An antibody Fv against a Helicobacter FeoA-like protein

The binder covers a patch of β-strands, with neighbouring loops and helices, on a ferrous iron transporter FeoA-like domain-containing protein from Helicobacter. The surface mixes charged side chains with nonpolar ones. All structures and binding effects here are computed, not measured.

Target: MTLYEGIEGQTYKIIQIKTPDETLAHRLLSLGLTKDSQIFLERFSSNKATLAIQINHSKLALRDSEAQIIIVEPL

Starting design: VH: QVQLVESGGGLIQPGGSLRLSCAASGFTVSSYDMSWVRQAPGKGLEWVSVIYTNGNTSYADSVKGRFTISRDNSKNTLYLQMNSLRAEDTAVYYCARDADYVPVLAYWGQGTLVTVSS VL: QSALTQPPSASGSPGQSVTISCTGTSSDVEEMGNLSWYQQHPGKAPKLMIYEVSNRPSGVPDRFSGSKSGNTASLTVSGLQAEDEADYYCSSVSVKLDGYVFGGGTKLTVL

This is the structural model for those sequences.
């Protein structure tokens, strides 16, 4: 499942970053969004264009397009 | 090369309306999240509005219901329709575009001045 | 806005280091991992100096560095030069407010 399909208040395990764009993949990895990392989905914005997540003690906003390429499974 | 050129500013009385334009070149306006940011004379930066690539919009509370962000893809232009203008809307208005991979305002125009005064 | 708090001013002599802080003091902005810094000279548009806490865009000198600890981000300008005299704004994305938030700005004076 993608992170974008996730439920607010749930924690997921990252399986892979699925994109042909190497620059985007490297950026997301540099933020700590690596395989087997735990990601807490805090909330979506009202129109789901952005979402707040927590990873490695850091809070971040992601775009809907980024959440759609982050493959996760329930923890 | 990315360029943003704002226009449409000027002097207007309270209660009036203006439409700002931001002519974009070097990229397609619908392919990036785009924002308006304003700066009152001698004051700090204040984010005003965004239009996302999917067409959804958001506004600062101070302008909700009075301002409308839009774009015209055929003219590659971003707009800010400003209605019911108030003295506190007096500012330089900047058009800004997000970076390719990062939610950050990487490209800015030089701004257009809006003065709301009697 | 009060959601990101900066000191109103900072100063240093040429060649010294100066650090400007930015603290998230409100639940309105908790996304400190997206923290960015902008430089603005008088009469000019803002210029992006740091994004995602510590990354420099191409063309920004390495004497500009960013960090964070908890809910406080810092911009450090080392080897201070006269052209570094400007206003500096922190900013982040707020999912709760569905937009960007800017700090109040810090005027950096080079003595």
């Amino acid at each position: 499942m993608t992170l974008y399909e996730g439920i607010e208040g749930q924690t997921y395990k990252i399986i892979q970053i699925k994109t042909p764009d190497e620059t985007l993949a490297h950026r997301l990895l540099s933020l700590g969004l690596t395989k087997d990392s735990q990601i807490f989905l805090e909330r979506f914005s009202s129109n789901k264009a952005t979402l707040a997540i927590q990873i490695n003690h850091s809070k971040l906003a992601l775009r809907d397009s980024e959440a759609q390429i982050i493959i996760v499974e329930p923890l | 090369q990315v360029q943003l050129v704002e226009s449409g500013g000027g002097l207007i009385q309270p209660g009036g309306s203006l439409r700002l334009s931001c002519a974009a070149s070097g990229f397609t306006v619908s392919s990036y999240d785009m924002s308006w940011v304003r700066q009152a004379p001698g004051k700090g930066l204040e984010w005003v509005s965004v239009i996302y690539t999917n067409g959804n919009t958001s506004y600062a509370d101070s302008v909700k219901g009075r301002f409308t962000i839009s774009r015209d893809n055929s003219k590659n232009t971003l707009y800010l329709q400003m209605n019911s203008l108030r003295a506190e809307d007096t500012a330089v208005y900047y058009c800004a575009r997000d970076a390719d991979y990062v939610p950050v305002l990487a490209y800015w125009g030089q701004g257009t001045l809006v003065t709301v005064s009697s | 806005q009060s959601a990101l708090t900066q000191p109103p001013s900072a100063s240093g002599s040429p060649g010294q280091s100066v650090t400007i802080s930015c603290t998230g003091t409100s639940s309105d902005v908790e996304e400190m991992g997206n923290l960015s810094w902008y430089q603005q000279h008088p009469g000019k548009a803002p210029k992006l100096m740091i994004y995602e806490v510590s990354n420099r865009p191409s063309g920004v000198p390495d004497r500009f560095s960013g960090s964070k600890s908890g809910n406080t981000a810092s911009l450090t300008v080392s080897g201070l030069q006269a052209e570094d005299e400007a206003d500096y704004y922190c900013s982040s994305v707020s999912v709760k407010l569905d937009g960007y938030v800017f700090g109040g700005g810090t005027k950096l004076t080079v003595l």

Numbering runs sequentially along each chain. Binder residues are marked VH or VL, and unmarked residues belong to the target. Each candidate is made from, and compared with, the best design so far.

1. VH Asp33 and VH Asp98 form salt bridges with Arg63, and VL Tyr100 hydrogen-bonds to it. What happens to binding with VH Asp33Gln/VH Asp98Phe/VL Tyr100His? Prediction: Binding decreases sharply. The candidate cannot be placed reliably on the target, so its contacts are unknown. Stripping Arg63 of its charged partners is a likely cause, though no single mutation can be blamed.

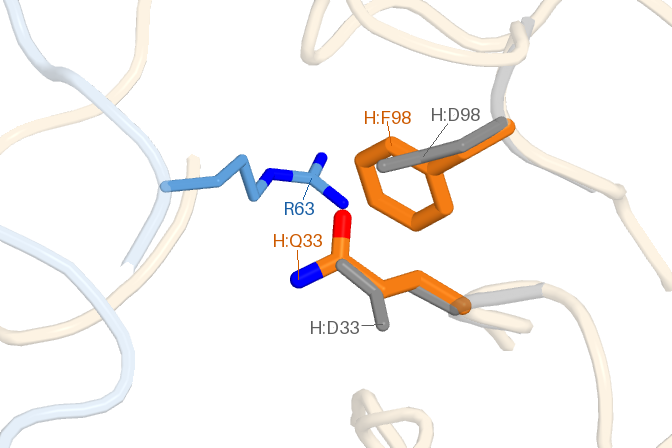
VH Asp33Gln/VH Asp98Phe by Arg63, overlaid on the earlier pose, with old side chains gray, new ones orange and target residues blue. Each close-up shows one of several predicted models, with close polar atoms joined by dashes; the text counts only contacts that most of the models share.

2. VH Tyr101 hydrogen-bonds to Asp21 and rests against Thr23 and Leu24. VL Val95 nestles among Arg43 to Ser45, Thr50 to Ala52, and Ala61, while VL Tyr100 bonds to Arg63. Would VH Tyr101Phe/VL Val95Ile/VL Tyr100Phe be worth keeping? Prediction: No, binding declines. Without their hydroxyls, the rings lose the bonds to Asp21 and Arg63, and the isoleucine misses Phe44 and Ala61. Any of these losses could contribute.

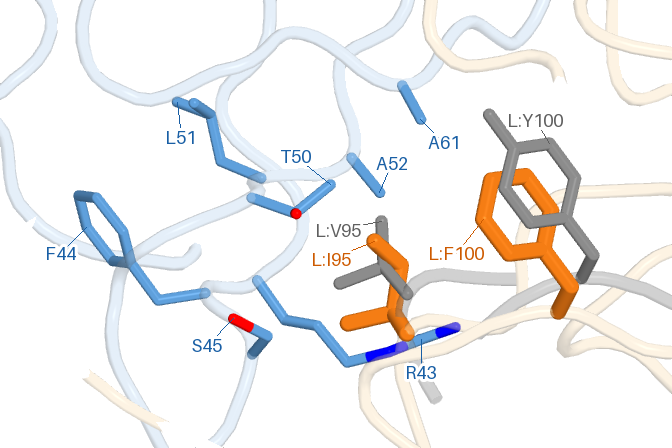
VL Val95Ile/VL Tyr100Phe with Arg43 to Ser45, Thr50 to Ala52, and Ala61.

3. VH Pro103, in CDR-H3, only grazes Arg27, Ala61 and Arg63. Does VH Pro103Phe hurt binding? Prediction: No, it helps. The ring lies against Thr50, Ala61, Leu62 and Arg63, and the VH Val102 backbone gains a hydrogen bond to Arg63. A larger hydrophobic side chain probably fills space that proline leaves open. The mutation is carried forward.

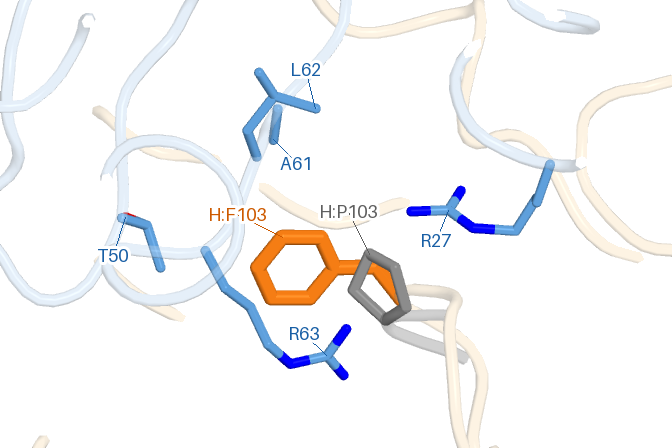
VH Pro103Phe with Arg27, Thr50 and Ala61 to Arg63.

4. VH Phe103 contacts Thr50 and Ala61 to Arg63. In CDR-L1, VL Glu31 lies on Leu60 and Ala61, and VL Met32 brushes Lys59. Would VH Phe103Ile/VL Glu31Asp/VL Met32Phe make the binder better? Prediction: Probably not; it looks much worse. The isoleucine misses Thr50, the shorter aspartate trades Leu60 and Ala61 for Lys59, and the new ring adds little contact. This candidate alone cannot separate their effects.

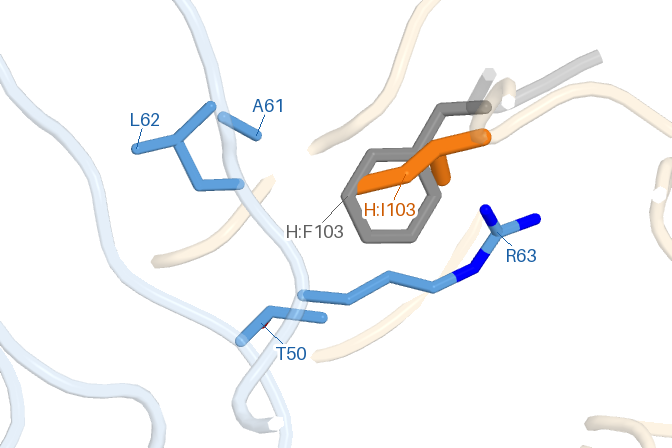
VH Phe103Ile with Thr50 and Ala61 to Arg63.

5. VL Gly33 makes a backbone-to-backbone hydrogen bond with Lys59. Is VL Gly33Tyr a help, a hindrance or neither? Prediction: A hindrance. Tyrosine bonds to Glu42 and touches Ala52 and Lys59 to Ala61, but the backbone pairing disappears, as does the VH Tyr101 bond to Arg27. The bulk probably pushes the binder out of its close fit.

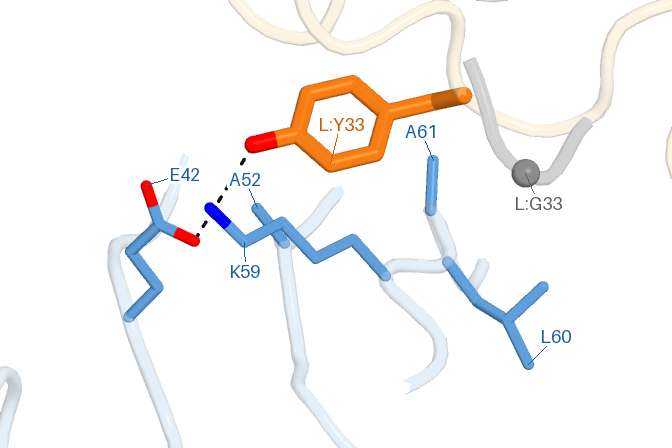
VL Gly33Tyr with Glu42, Ala52 and Lys59 to Ala61, the old binder overlaid on the new pose.

6. VL Glu52, in CDR-L2, forms a salt bridge with Arg27 and leans on Leu31. How does binding respond to VL Glu52Gly? Prediction: Binding decreases. The salt bridge is gone, and VH Tyr101 loses its hydrogen bonds to Asp21 and Arg27. An acid here probably helps seat the binder against this helix.

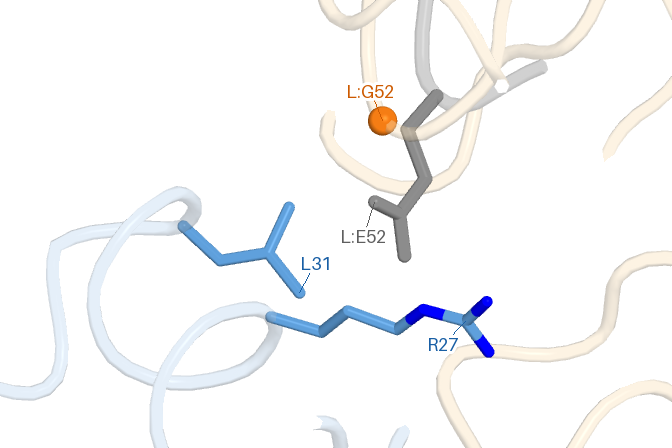
VL Glu52Gly with Arg27 and Leu31.

7. VH Phe103 still covers Thr50 and Ala61 to Arg63. Would VH Phe103Ile be worth adopting alone? Prediction: Yes, binding improves. Isoleucine gives up Thr50 but keeps the rest, and the VH Ala99 backbone gains a hydrogen bond to Arg63. The more compact side chain may let the loop settle closer. It is carried forward, and the drop in candidate 4 now points to one or both VL mutations.

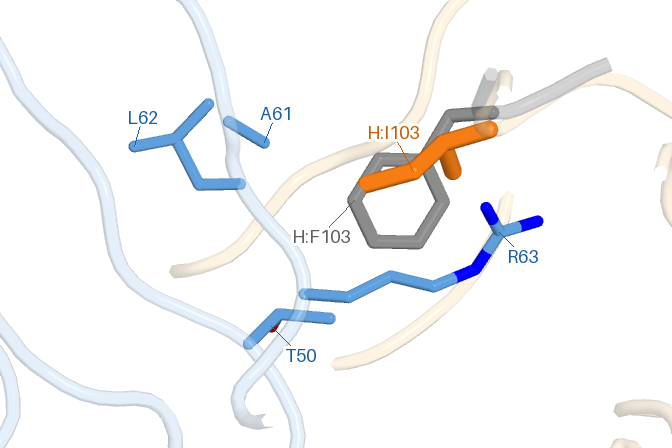
VH Phe103Ile beside Thr50 and Ala61 to Arg63.

8. VH Asn56, in CDR-H2, rests against Asn47 in a target loop. Does VH Asn56Lys harm binding? Prediction: No, it is essentially neutral. Lysine keeps the contact and adds a hydrogen bond to the Asn47 backbone. Such a bond may be worth little where water can compete for it. The mutation is not kept.

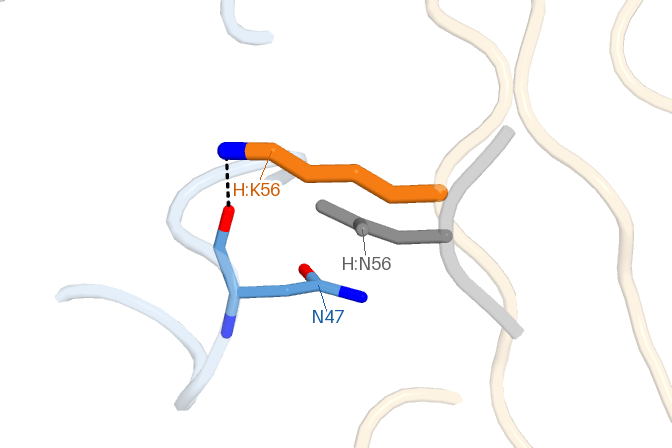
VH Asn56Lys with Asn47.

9. VH Thr57 makes only glancing contact with Asn47. Would VH Thr57Ser improve the binder? Prediction: Probably not; it looks unchanged. Serine is just as peripheral, so the missing methyl group seems to matter little. Threonine stays.

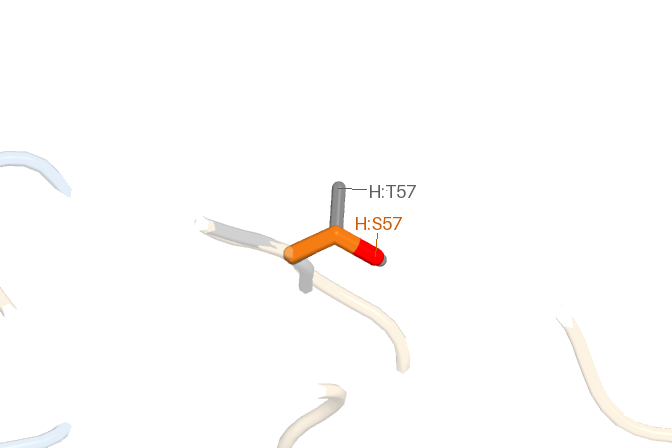
VH Thr57Ser, with no target residue close enough to draw.

10. VL Glu31 lies across Leu60 and Ala61. What is the verdict on VL Glu31Arg? Prediction: A hindrance. Arginine leaves that surface and merely skims His57 and Lys59. Lost packing is a plausible cause, since the aspartate in candidate 4 also leaves it, and positive charge near Lys59 may add to the cost.

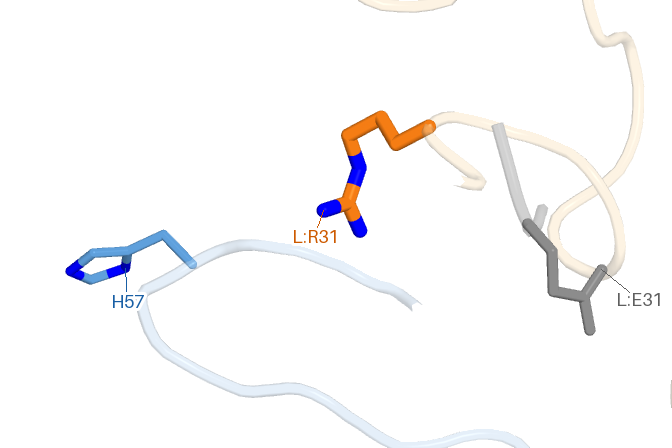
VL Glu31Arg with His57, the old binder overlaid on the new pose.

11. VL Asp98, in CDR-L3, lightly touches Ser45, Ser46 and Asn47. What does VL Asp98Gly do to binding? Prediction: Binding decreases. Glycine makes no lasting contact, but so small a loss hardly explains the result. Added loop flexibility is one possibility.

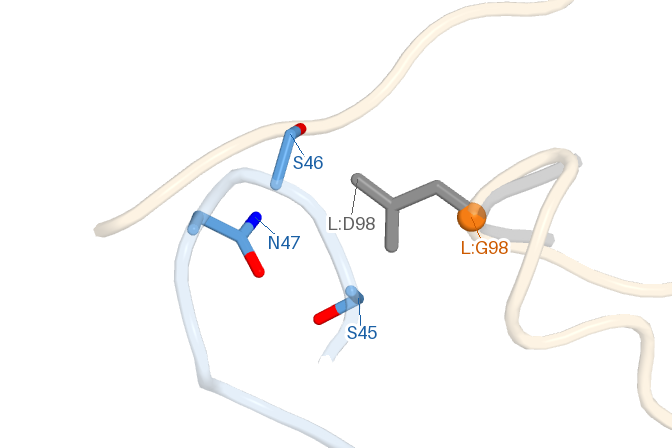
VL Asp98Gly with Ser45 to Asn47.

12. VH Asn56 touches Asn47, and VL Glu52 pairs with Arg27. VL Glu30 forms a salt bridge with Lys59 but sits near the like-charged Glu42. Would VH Asn56His/VL Glu30Val/VL Glu52Asp be worth keeping? Prediction: Yes, binding improves. Histidine and aspartate preserve the old contacts, valine has no steady partner, and VH Tyr52 regains Thr50. Relief of the repulsion with Glu42 may outweigh the lost salt bridge, but no mutation is isolated. All three are carried forward.

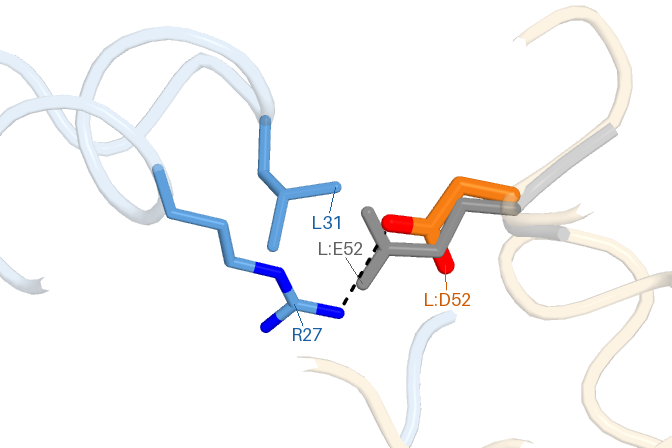
VL Glu52Asp with Arg27 and Leu31.

13. VL Val95 sits among Arg43 to Ser45, Thr50 to Ala52, and Ala61. Does VL Val95Leu hurt binding? Prediction: Yes, binding suffers badly. Leucine keeps most of these neighbours but loses Ala61, as isoleucine does in candidate 2. VL Val93, VL Asp98 and VH Tyr52 also lose contacts. The hollow appears sized for valine, so an extra carbon may pry the surfaces apart.

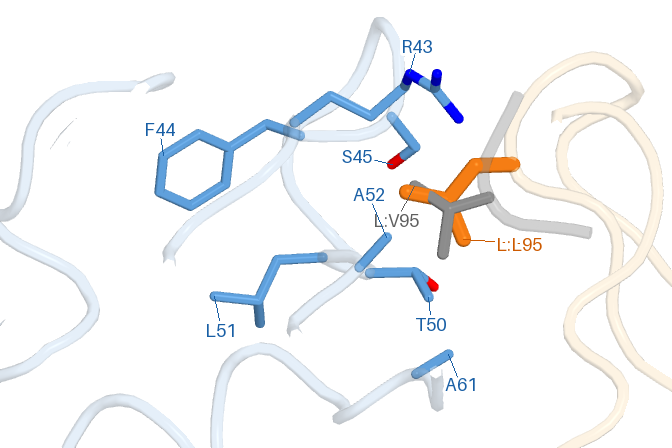
VL Val95Leu with Arg43 to Ser45, Thr50 to Ala52, and Ala61.

14. VL Ser27 hydrogen-bonds to Lys59 through its own backbone. Would VL Ser27Gln make a better binder? Prediction: Probably not; it looks about the same. Glutamine keeps the bond, as expected of a contact that needs no particular side chain. Serine stays.

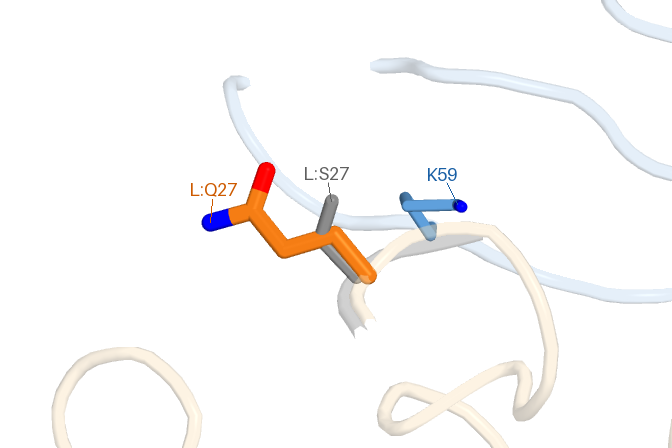
VL Ser27Gln with Lys59.

15. VH Tyr52 lies against Ala49 and Thr50. Does VH Tyr52Trp help, hinder or do neither? Prediction: Neither, really. Tryptophan covers the same residues, which suggests that either ring is enough here. Tyrosine stays.

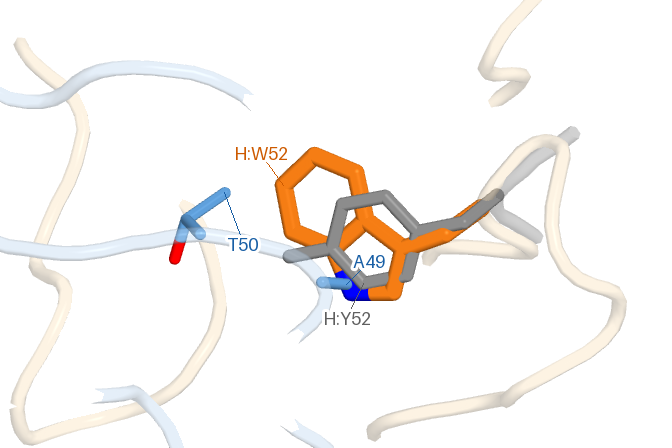
VH Tyr52Trp with Ala49 and Thr50.

16. VH Val102 bonds to Arg63 through its backbone. What happens to binding with VH Val102Phe? Prediction: Binding stays put. The bond survives, and the ring adds contact with Arg27 to no clear benefit. The main chain seems to do the work, and the mutation is not kept.

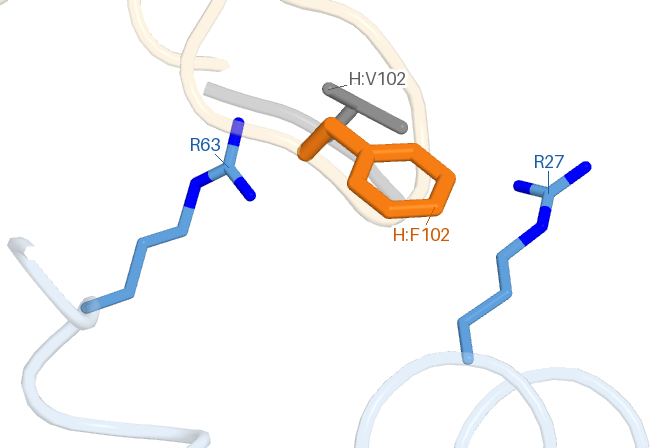
VH Val102Phe with Arg27 and Arg63.

17. The VH Val102 backbone bonds to Arg63, VH Ile103 covers Ala61 to Arg63, and VL Glu31 lies on Leu60 and Ala61 near the like-charged Glu42. Would VH Val102Ala/VH Ile103Phe/VL Glu31Ala be worth adopting? Prediction: Not especially; binding barely changes. The backbone bond persists, phenylalanine reaches Thr50, and the VL alanine covers Lys59 to Ala61 without the repulsion. However, VH Tyr101 loses Asp21 and Thr23. Gains and losses may cancel, and the set is not kept.

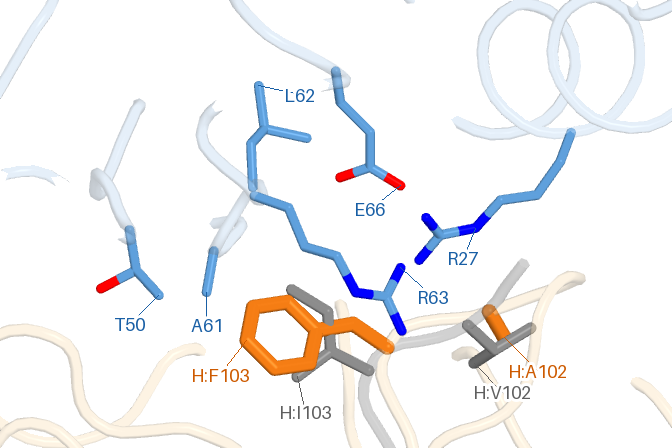
VH Val102Ala/VH Ile103Phe with Arg27, Thr50, Ala61 to Arg63, and Glu66.

The best design overall is candidate 12, which differs from the start by VH Asn56His/VH Pro103Ile/VL Glu30Val/VL Glu52Asp. It is predicted to bind far better than the start, with a confidently modelled interface.

Final design: VH: QVQLVESGGGLIQPGGSLRLSCAASGFTVSSYDMSWVRQAPGKGLEWVSVIYTNGHTSYADSVKGRFTISRDNSKNTLYLQMNSLRAEDTAVYYCARDADYVIVLAYWGQGTLVTVSS VL: QSALTQPPSASGSPGQSVTISCTGTSSDVVEMGNLSWYQQHPGKAPKLMIYDVSNRPSGVPDRFSGSKSGNTASLTVSGLQAEDEADYYCSSVSVKLDGYVFGGGTKLTVL

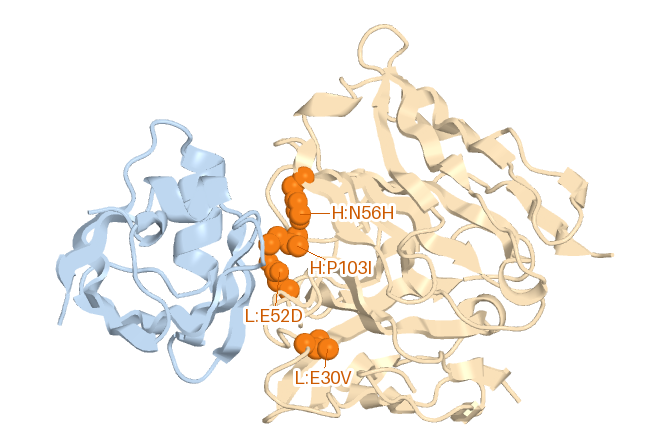
The final complex, target pale blue and binder pale orange, with side chains that differ from the start as orange spheres.

The predictions favor a binder that grips the strand from Lys59 to Arg63. Arg63 is met by the acids VH Asp33 and VH Asp98 and by the CDR-H3 backbone. Beside it, VH position 103 suits a hydrophobic side chain, with isoleucine ahead of phenylalanine and both ahead of proline. The hollow around Phe44, Ala52 and Ala61 prefers valine at VL position 95, and backbone pairing with Lys59 favors glycine at VL position 33. VL position 31 does best when it stays on Leu60 and Ala61, as glutamate and alanine do.

On the helical side, the predictions favor an acid at VL position 52 facing Arg27, with VH Tyr101 retained beside Asp21. Removing the acid at VL position 30 may help, though it is never tested alone. VH positions 52, 56, 57 and 102 and VL position 27 tolerate the substitutions tried. The changes to avoid are stripping Arg63 of its partners, adding bulk at VL positions 33 or 95, placing arginine at VL position 31, and replacing the acids at VL positions 52 or 98 with glycine.